# Fitting a nanobody to ribosomal protein L18e

A surface that mixes oily and charged side chains poses a chemical problem: covering the oily ones pays, but burying a charge without a partner costs. Here a nanobody faced such a surface on 50S ribosomal protein L18e from a DPANN group archaeon. None of these binders was made or assayed; all structures and outcomes were computed.

Target sequence: MKLRNFTDNSKKELILALKKQHVKDKKQLWLDLAKRLNKASRNMPAVNLKKIEQNTKENDIVIVAGKILSDGELSKKITLCSFNASESALDKIKEANCKYIGFDELMKLKKLNNVKIMA

Starting nanobody: QVQLVESGGGLVQAGGSLRLSCGASGTTFSFFWMGWYRQASGKQRELVASINSAGITDYADSVKGRFTISRDNAKNTVYLQMNSLKPEDTAVYYCKARDTASYNLNDYWGQGTQVTVSS

Modelled complex:
Amino acid sequence: MKLRNFTDNSKKELILALKKQHVKDKKQLWLDLAKRLNKASRNMPAVNLKKIEQNTKENDIVIVAGKILSDGELSKKITLCSFNASESALDKIKEANCKYIGFDELMKLKKLNNVKIMA
Amino acid sequence: QVQLVESGGGLVQAGGSLRLSCGASGTTFSFFWMGWYRQASGKQRELVASINSAGITDYADSVKGRFTISRDNAKNTVYLQMNSLKPEDTAVYYCKARDTASYNLNDYWGQGTQVTVSS
Repeated sequence: MKLRNFTDNSKKELILALKKQHVKDKKQLWLDLAKRLNKASRNMPAVNLKKIEQNTKENDIVIVAGKILSDGELSKKITLCSFNASESALDKIKEANCKYIGFDELMKLKKLNNVKIMA
Repeated sequence: QVQLVESGGGLVQAGGSLRLSCGASGTTFSFFWMGWYRQASGKQRELVASINSAGITDYADSVKGRFTISRDNAKNTVYLQMNSLKPEDTAVYYCKARDTASYNLNDYWGQGTQVTVSS
């Protein structure tokens, strides 16, 4: 199997999991994320930490249906969730004591206050 | 306990090919960011190729078009296919795993495997 086929399967599995989660808890957030991931395969959004810092407040949950890039710095305690992130972005998130979670963990959160989807 | 073991290194003539393997044990790596680094004698360790949990790849400019990273989650293994090898590719190659499925972003390193490209 070629790598591209595996990438497509993993993304499809995530989209299906999001749709299933919507059925369970009726939150429109999951359908919105599923639609964004489905449309963005060729042109996935790329969001730098600078834009995240400029558009967030303490304790926000920031979701990127795309890639987080490393330009900028984080000074607020936020939770980030994304489809992809550069190594240097992950380094900066760790050093800023921010939380980085996968979509599986995001779907398990009891309360989703202060959620922002950034593109 | 997470353990990474590289294999597939060795001596090869310029223009040749090698395939490195990184076998992982102790957890499910399907949710991990995986990377191959190299360190030539007297130089800093550099990221060569990476693949995230969704199969999205990134490459250093010096290896684009010659190296291909891939993963087989069923075998818990990451590969680096190295084609058109040059003497400048001579280095110890290291596998790195980063846990992007949890809050801690813990890093794990393999022991390294030597690649030597003769002119």

Numbering runs sequentially along each chain, without an antibody scheme. Each mutant was compared with the parent sequence, the best design up to that point. The first parent had no reliably modelled pose.

## CDR2 and the target's hydrophobic side chains

A54Y greatly improved predicted binding and became the parent sequence. The new CDR2 tyrosine lay against the target's L14, F83 and F103. It also hydrogen-bonded to the target's F103 backbone and, through its own backbone, to S10. A large ring probably covered this oily patch as alanine's methyl group could not.

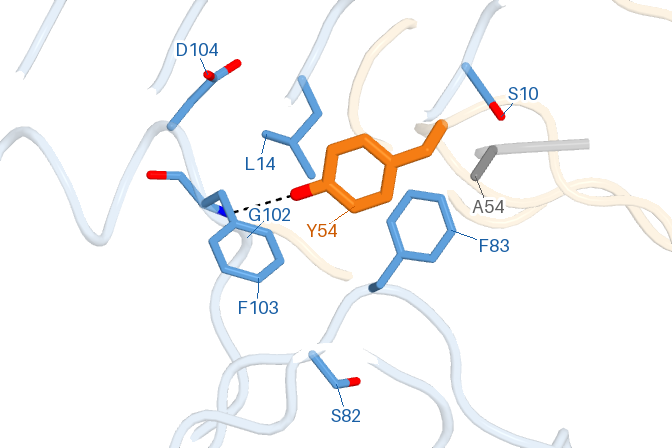
A54Y near target L14, F83 and F103, with the old side chain gray, the new one orange and target residues blue. In every panel, a dashed line is a polar contact in that particular model; the text follows the consensus of the predictions, so the two can differ.

## The binding loops along the target's helix and strand

D58Q+N106D+D107W ranked far lower. Binder position 58 still only grazed target K67. The salt bridge to target K94 passed from D107 to D106, while W107 met target E87 and D91. The pose shifted, and the binder's W33, Y37 and L47 lost their packing against E87, which may have outweighed the gains.

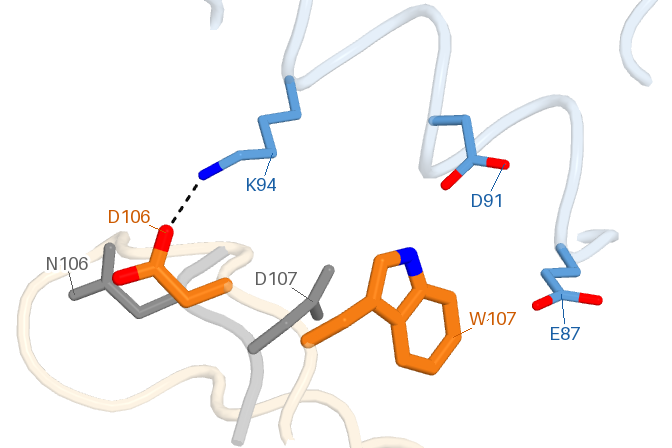
D107W and N106D near target E87, D91 and K94.

T100N reduced predicted binding. This CDR3 residue still rested on target Y100 but lost a backbone hydrogen bond with target G102. Binder D58 gained a salt bridge to target K67, yet the longer amide apparently fitted less well than compact threonine.

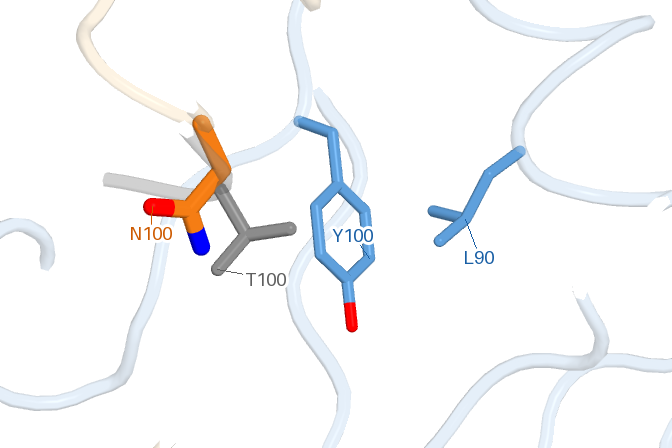
T100N near target L90 and Y100.

F32P+S53E+S102D came out ahead in the prediction and became the parent sequence. P32 in CDR1 had no lasting contact, and E53 and D102 only brushed target S10 and K99. The benefit seemed indirect: in a shifted pose, binder R98 paired with target E87, and binder Y103 reached target E105 and L109, although binder L105 lost a backbone hydrogen bond to K94.

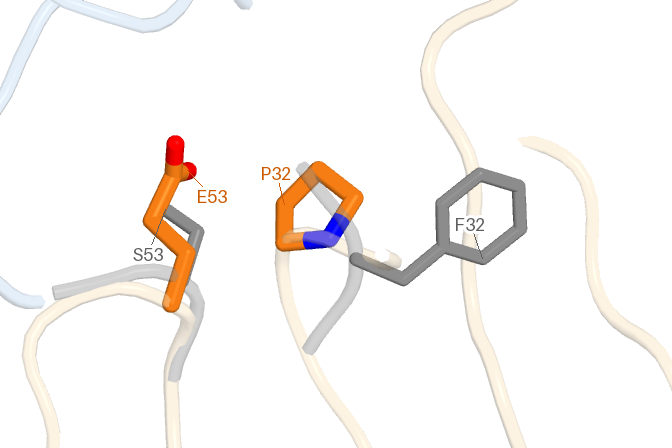
S53E and F32P, with no target residue close enough to draw.

G55S+D102N+Y103F left predicted binding essentially unchanged and was not kept. Binder positions 55 and 102 had little or no contact either way. Phenylalanine preserved tyrosine's packing on target K99, I101, E105 and L109 and its backbone bond with target Y100, suggesting that the hydroxyl was dispensable. Binder Y54 lost its contacts with target F103 without evident cost.

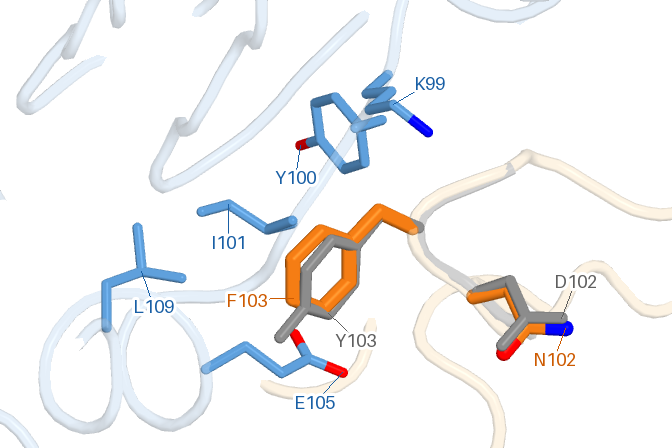
Y103F and D102N near target K99, Y100, I101, E105 and L109.

R98H+D102W+L105W fell far behind in the prediction. At binder position 98, salt bridges to target E87 and D91 and packing on L90 gave way to a hydrogen bond with E87. W105 retained leucine's packing and bonded to the target's C98 backbone. W102 took over target E105 and L109 from binder Y103, which also lost its backbone bond with target Y100. The bulky rings may have pushed CDR3 off the strand.

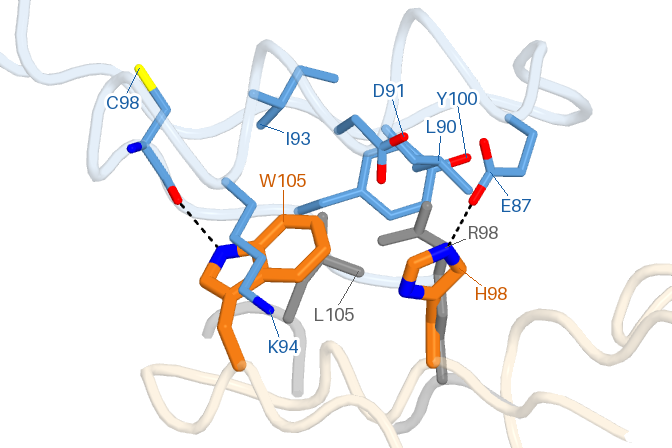
L105W and R98H near target E87, L90, D91, I93, K94 and Y100.

## Charged contacts and the flanks of CDR3

D58S+K96M+R98K sharply reduced predicted binding, leaving no dependable pose. In the parent, binder D58 had paired with target K67, K96 with E87, and R98 with E87 and D91. Serine and methionine cannot form salt bridges, and lysine has less reach than arginine, so the combined loss of charge pairing was a plausible cause.

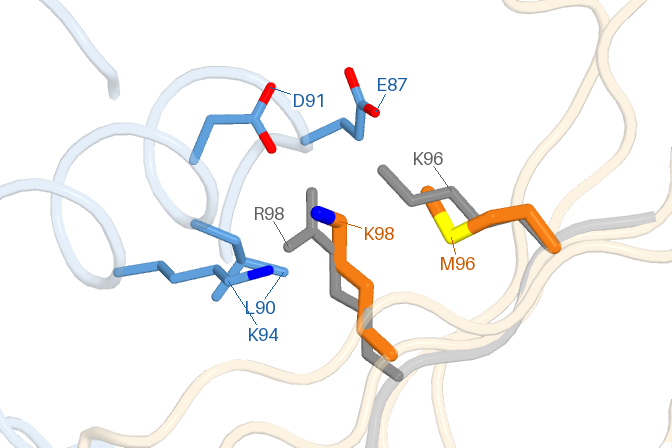
R98K and K96M overlaid on the parent's pose, near target E87, L90, D91 and K94.

Y54D+R98L+Y103F also ranked far lower and could not be placed with confidence. Y103F had been tolerated earlier, pointing toward the other replacements. Leucine removed the binder's R98 salt bridges, while aspartate put a charge where Y54 had covered the target's oily patch.

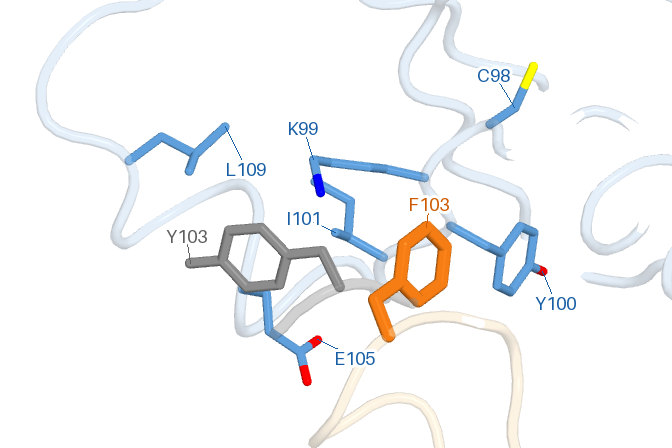
Y103F overlaid on the parent's pose, near target K99, Y100, I101, E105 and L109.

With N104Q+L105F+D107Y, predicted binding dropped steeply. Binder position 104 lost its hydrogen bond to target K99, and Y107 gave up aspartate's salt bridge to K94. Leucine 105 had nestled among target L90, I93, K94 and Y100, whereas phenylalanine reached only L90 and K94. The pose moved, and binder Y103 lost its backbone bond to the strand, suggesting that the loop had come unseated.

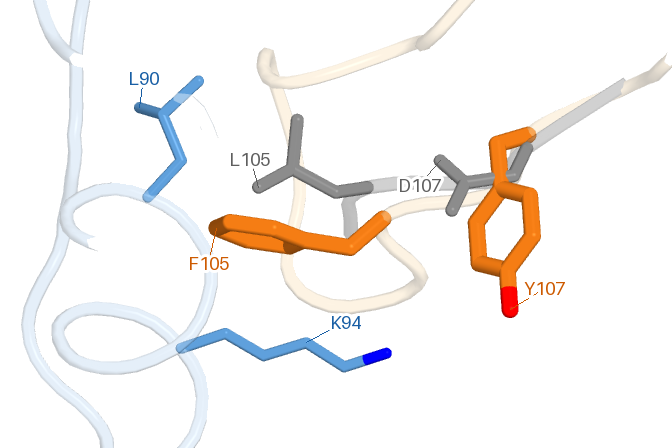
L105F and D107Y near target L90 and K94, with the parent overlaid on the new pose.

## CDR3 at the target's strand, with CDR1 and CDR2

Y103H ranked level with the parent, which was retained. Histidine lost contact with target L109 but gained a hydrogen bond to E105, apparently an even trade. The backbone bond with target Y100 persisted.

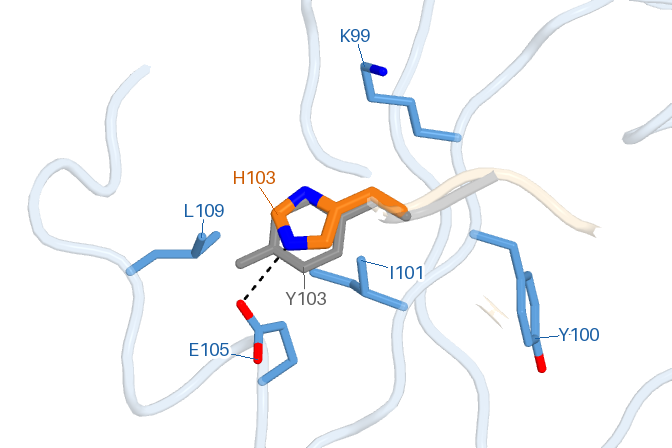
Y103H near target K99, Y100, I101, E105 and L109.

P32F+R98D+Y103G came out far behind in the prediction, with no settled pose. Binder P32 had made no lasting contact, and glycine removed the ring at 103. Aspartate at 98 would have faced the target's acidic E87 and D91, making repulsion a likely contributor.

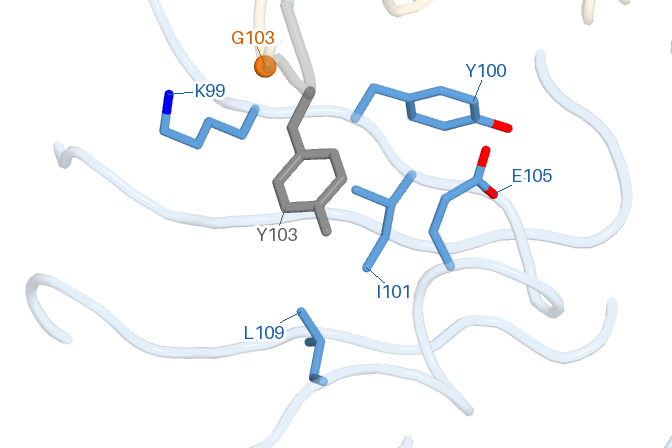
Y103G overlaid on the parent's pose, near target K99, Y100, I101, E105 and L109.

W33Q+N52K+Y103F ranked lower. In CDR1, tryptophan had lain against target E87 and L90, which glutamine hardly reached. Binder position 52 exchanged a hydrogen bond to the target's F83 backbone for bonds to N84 and the A85 backbone, and the ring at 103 left target E105. The shifted pose added contacts with target F6 and N9, but these probably did not make up for tryptophan's broad surface.

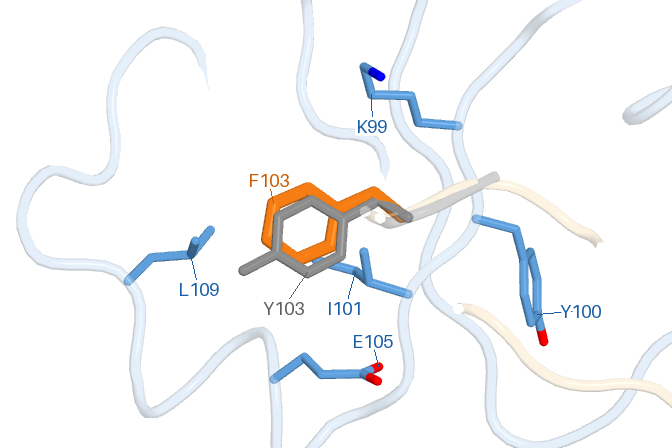
Y103F near target K99, Y100, I101, E105 and L109.

R98I+T100S+Y103G improved predicted binding and became the parent sequence. Isoleucine gave up arginine's salt bridges but kept its packing on target L90. Serine traded packing on target Y100 for a hydrogen bond to that residue's backbone, and glycine kept its own backbone bond there despite losing the ring. Binder P32 now touched target Y100, and D102 made a backbone bond to target K99, though it neared the like charge of E105. Smaller side chains may have let CDR3 settle against the strand, but no single replacement could be credited.

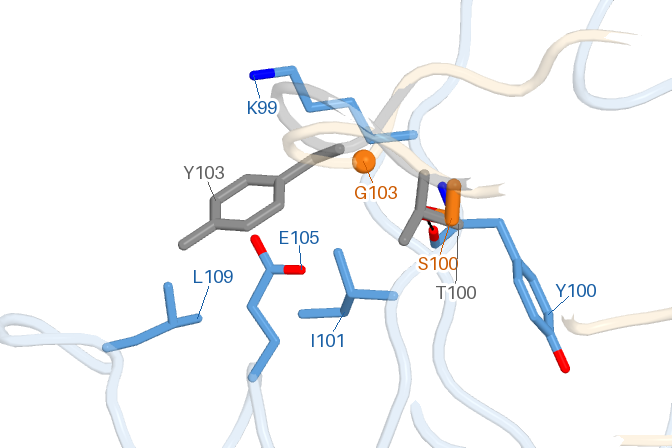
Y103G and T100S near target K99, Y100, I101, E105 and L109.

Y54A+S100T+L105F greatly reduced predicted binding. Alanine touched only target F83, abandoning L14 and F103. Binder T100 and F105 kept their predecessors' contacts, but D102 and G103 lost their backbone bonds to the strand. Both the uncovered patch and the loosened loop probably mattered.

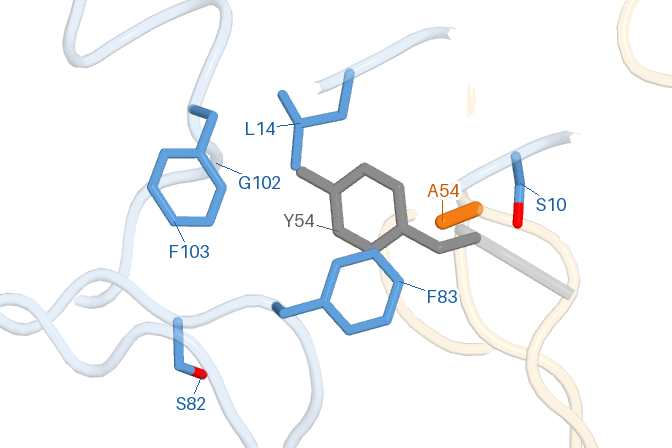
Y54A near target L14, F83 and F103.

For N52K+S100T+N106S, predicted binding was about the same, and the parent stayed. Binder position 52 lost its hydrogen bonds to target F83 and N84, suggesting they contributed little. T100 kept the bond to the target's Y100 backbone, and position 106 still only skimmed target K94.

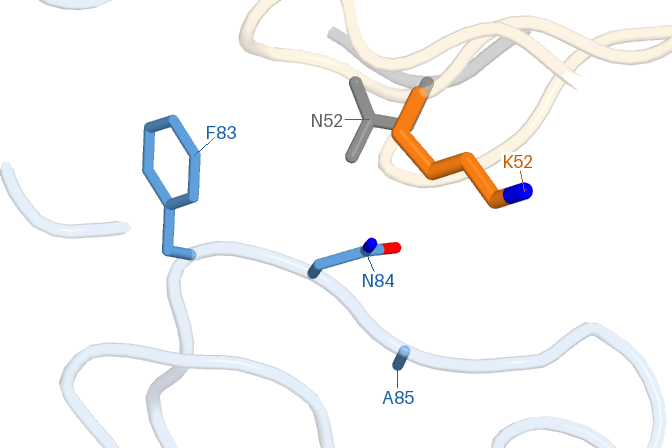
N52K near target F83, N84 and A85.

Y54H+K96Y+G103F ranked far lower and yielded no credible pose. Histidine offered the target's oily patch a smaller, more polar ring, and tyrosine at 96 removed the salt bridge to target E87. Phenylalanine restored bulk at binder position 103. Their separate effects could not be resolved.

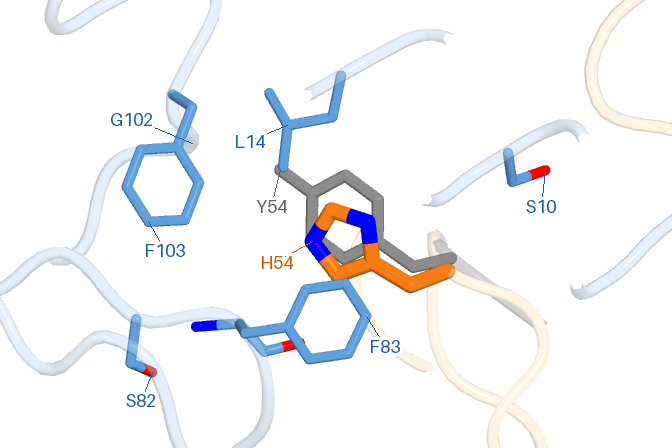
Y54H overlaid on the parent's pose, near target L14, F83 and F103.

## The whole interface

The best design carried F32P+S53E+A54Y+R98I+T100S+S102D+Y103G. It had a confidently modelled interface and ranked far above the start.

Final nanobody: QVQLVESGGGLVQAGGSLRLSCGASGTTFSFPWMGWYRQASGKQRELVASINEYGITDYADSVKGRFTISRDNAKNTVYLQMNSLKPEDTAVYYCKAIDSADGNLNDYWGQGTQVTVSS

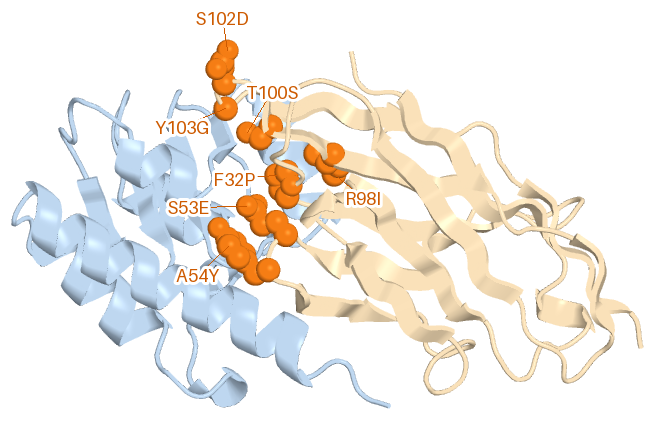
The final complex, with the target pale blue, the binder pale orange and side chains that differ from the start as orange spheres.

The predictions favored tyrosine at binder position 54, covering target L14, F83 and F103; this was the only gain traced to a single replacement. They also favored hydrophobic cover for the target's helix, with W33 and I98 on L90 and leucine 105 among L90, I93, K94 and Y100. Binder K96 and D107 supplied opposite charges for target E87 and K94, while framework Y37 also hydrogen-bonded to E87.

Along the target's K99 and Y100, backbone hydrogen bonds appeared to matter more than large side chains. Serine or threonine suited binder position 100, and 103 could be a ring or, alongside I98 and S100, glycine.

The predictions argued against asparagine at binder position 100. Less directly, since these replacements came in groups, they disfavored small or charged residues at 54, acid at 98, aromatic rings at 105 or 107, and the loss of W33 or K96.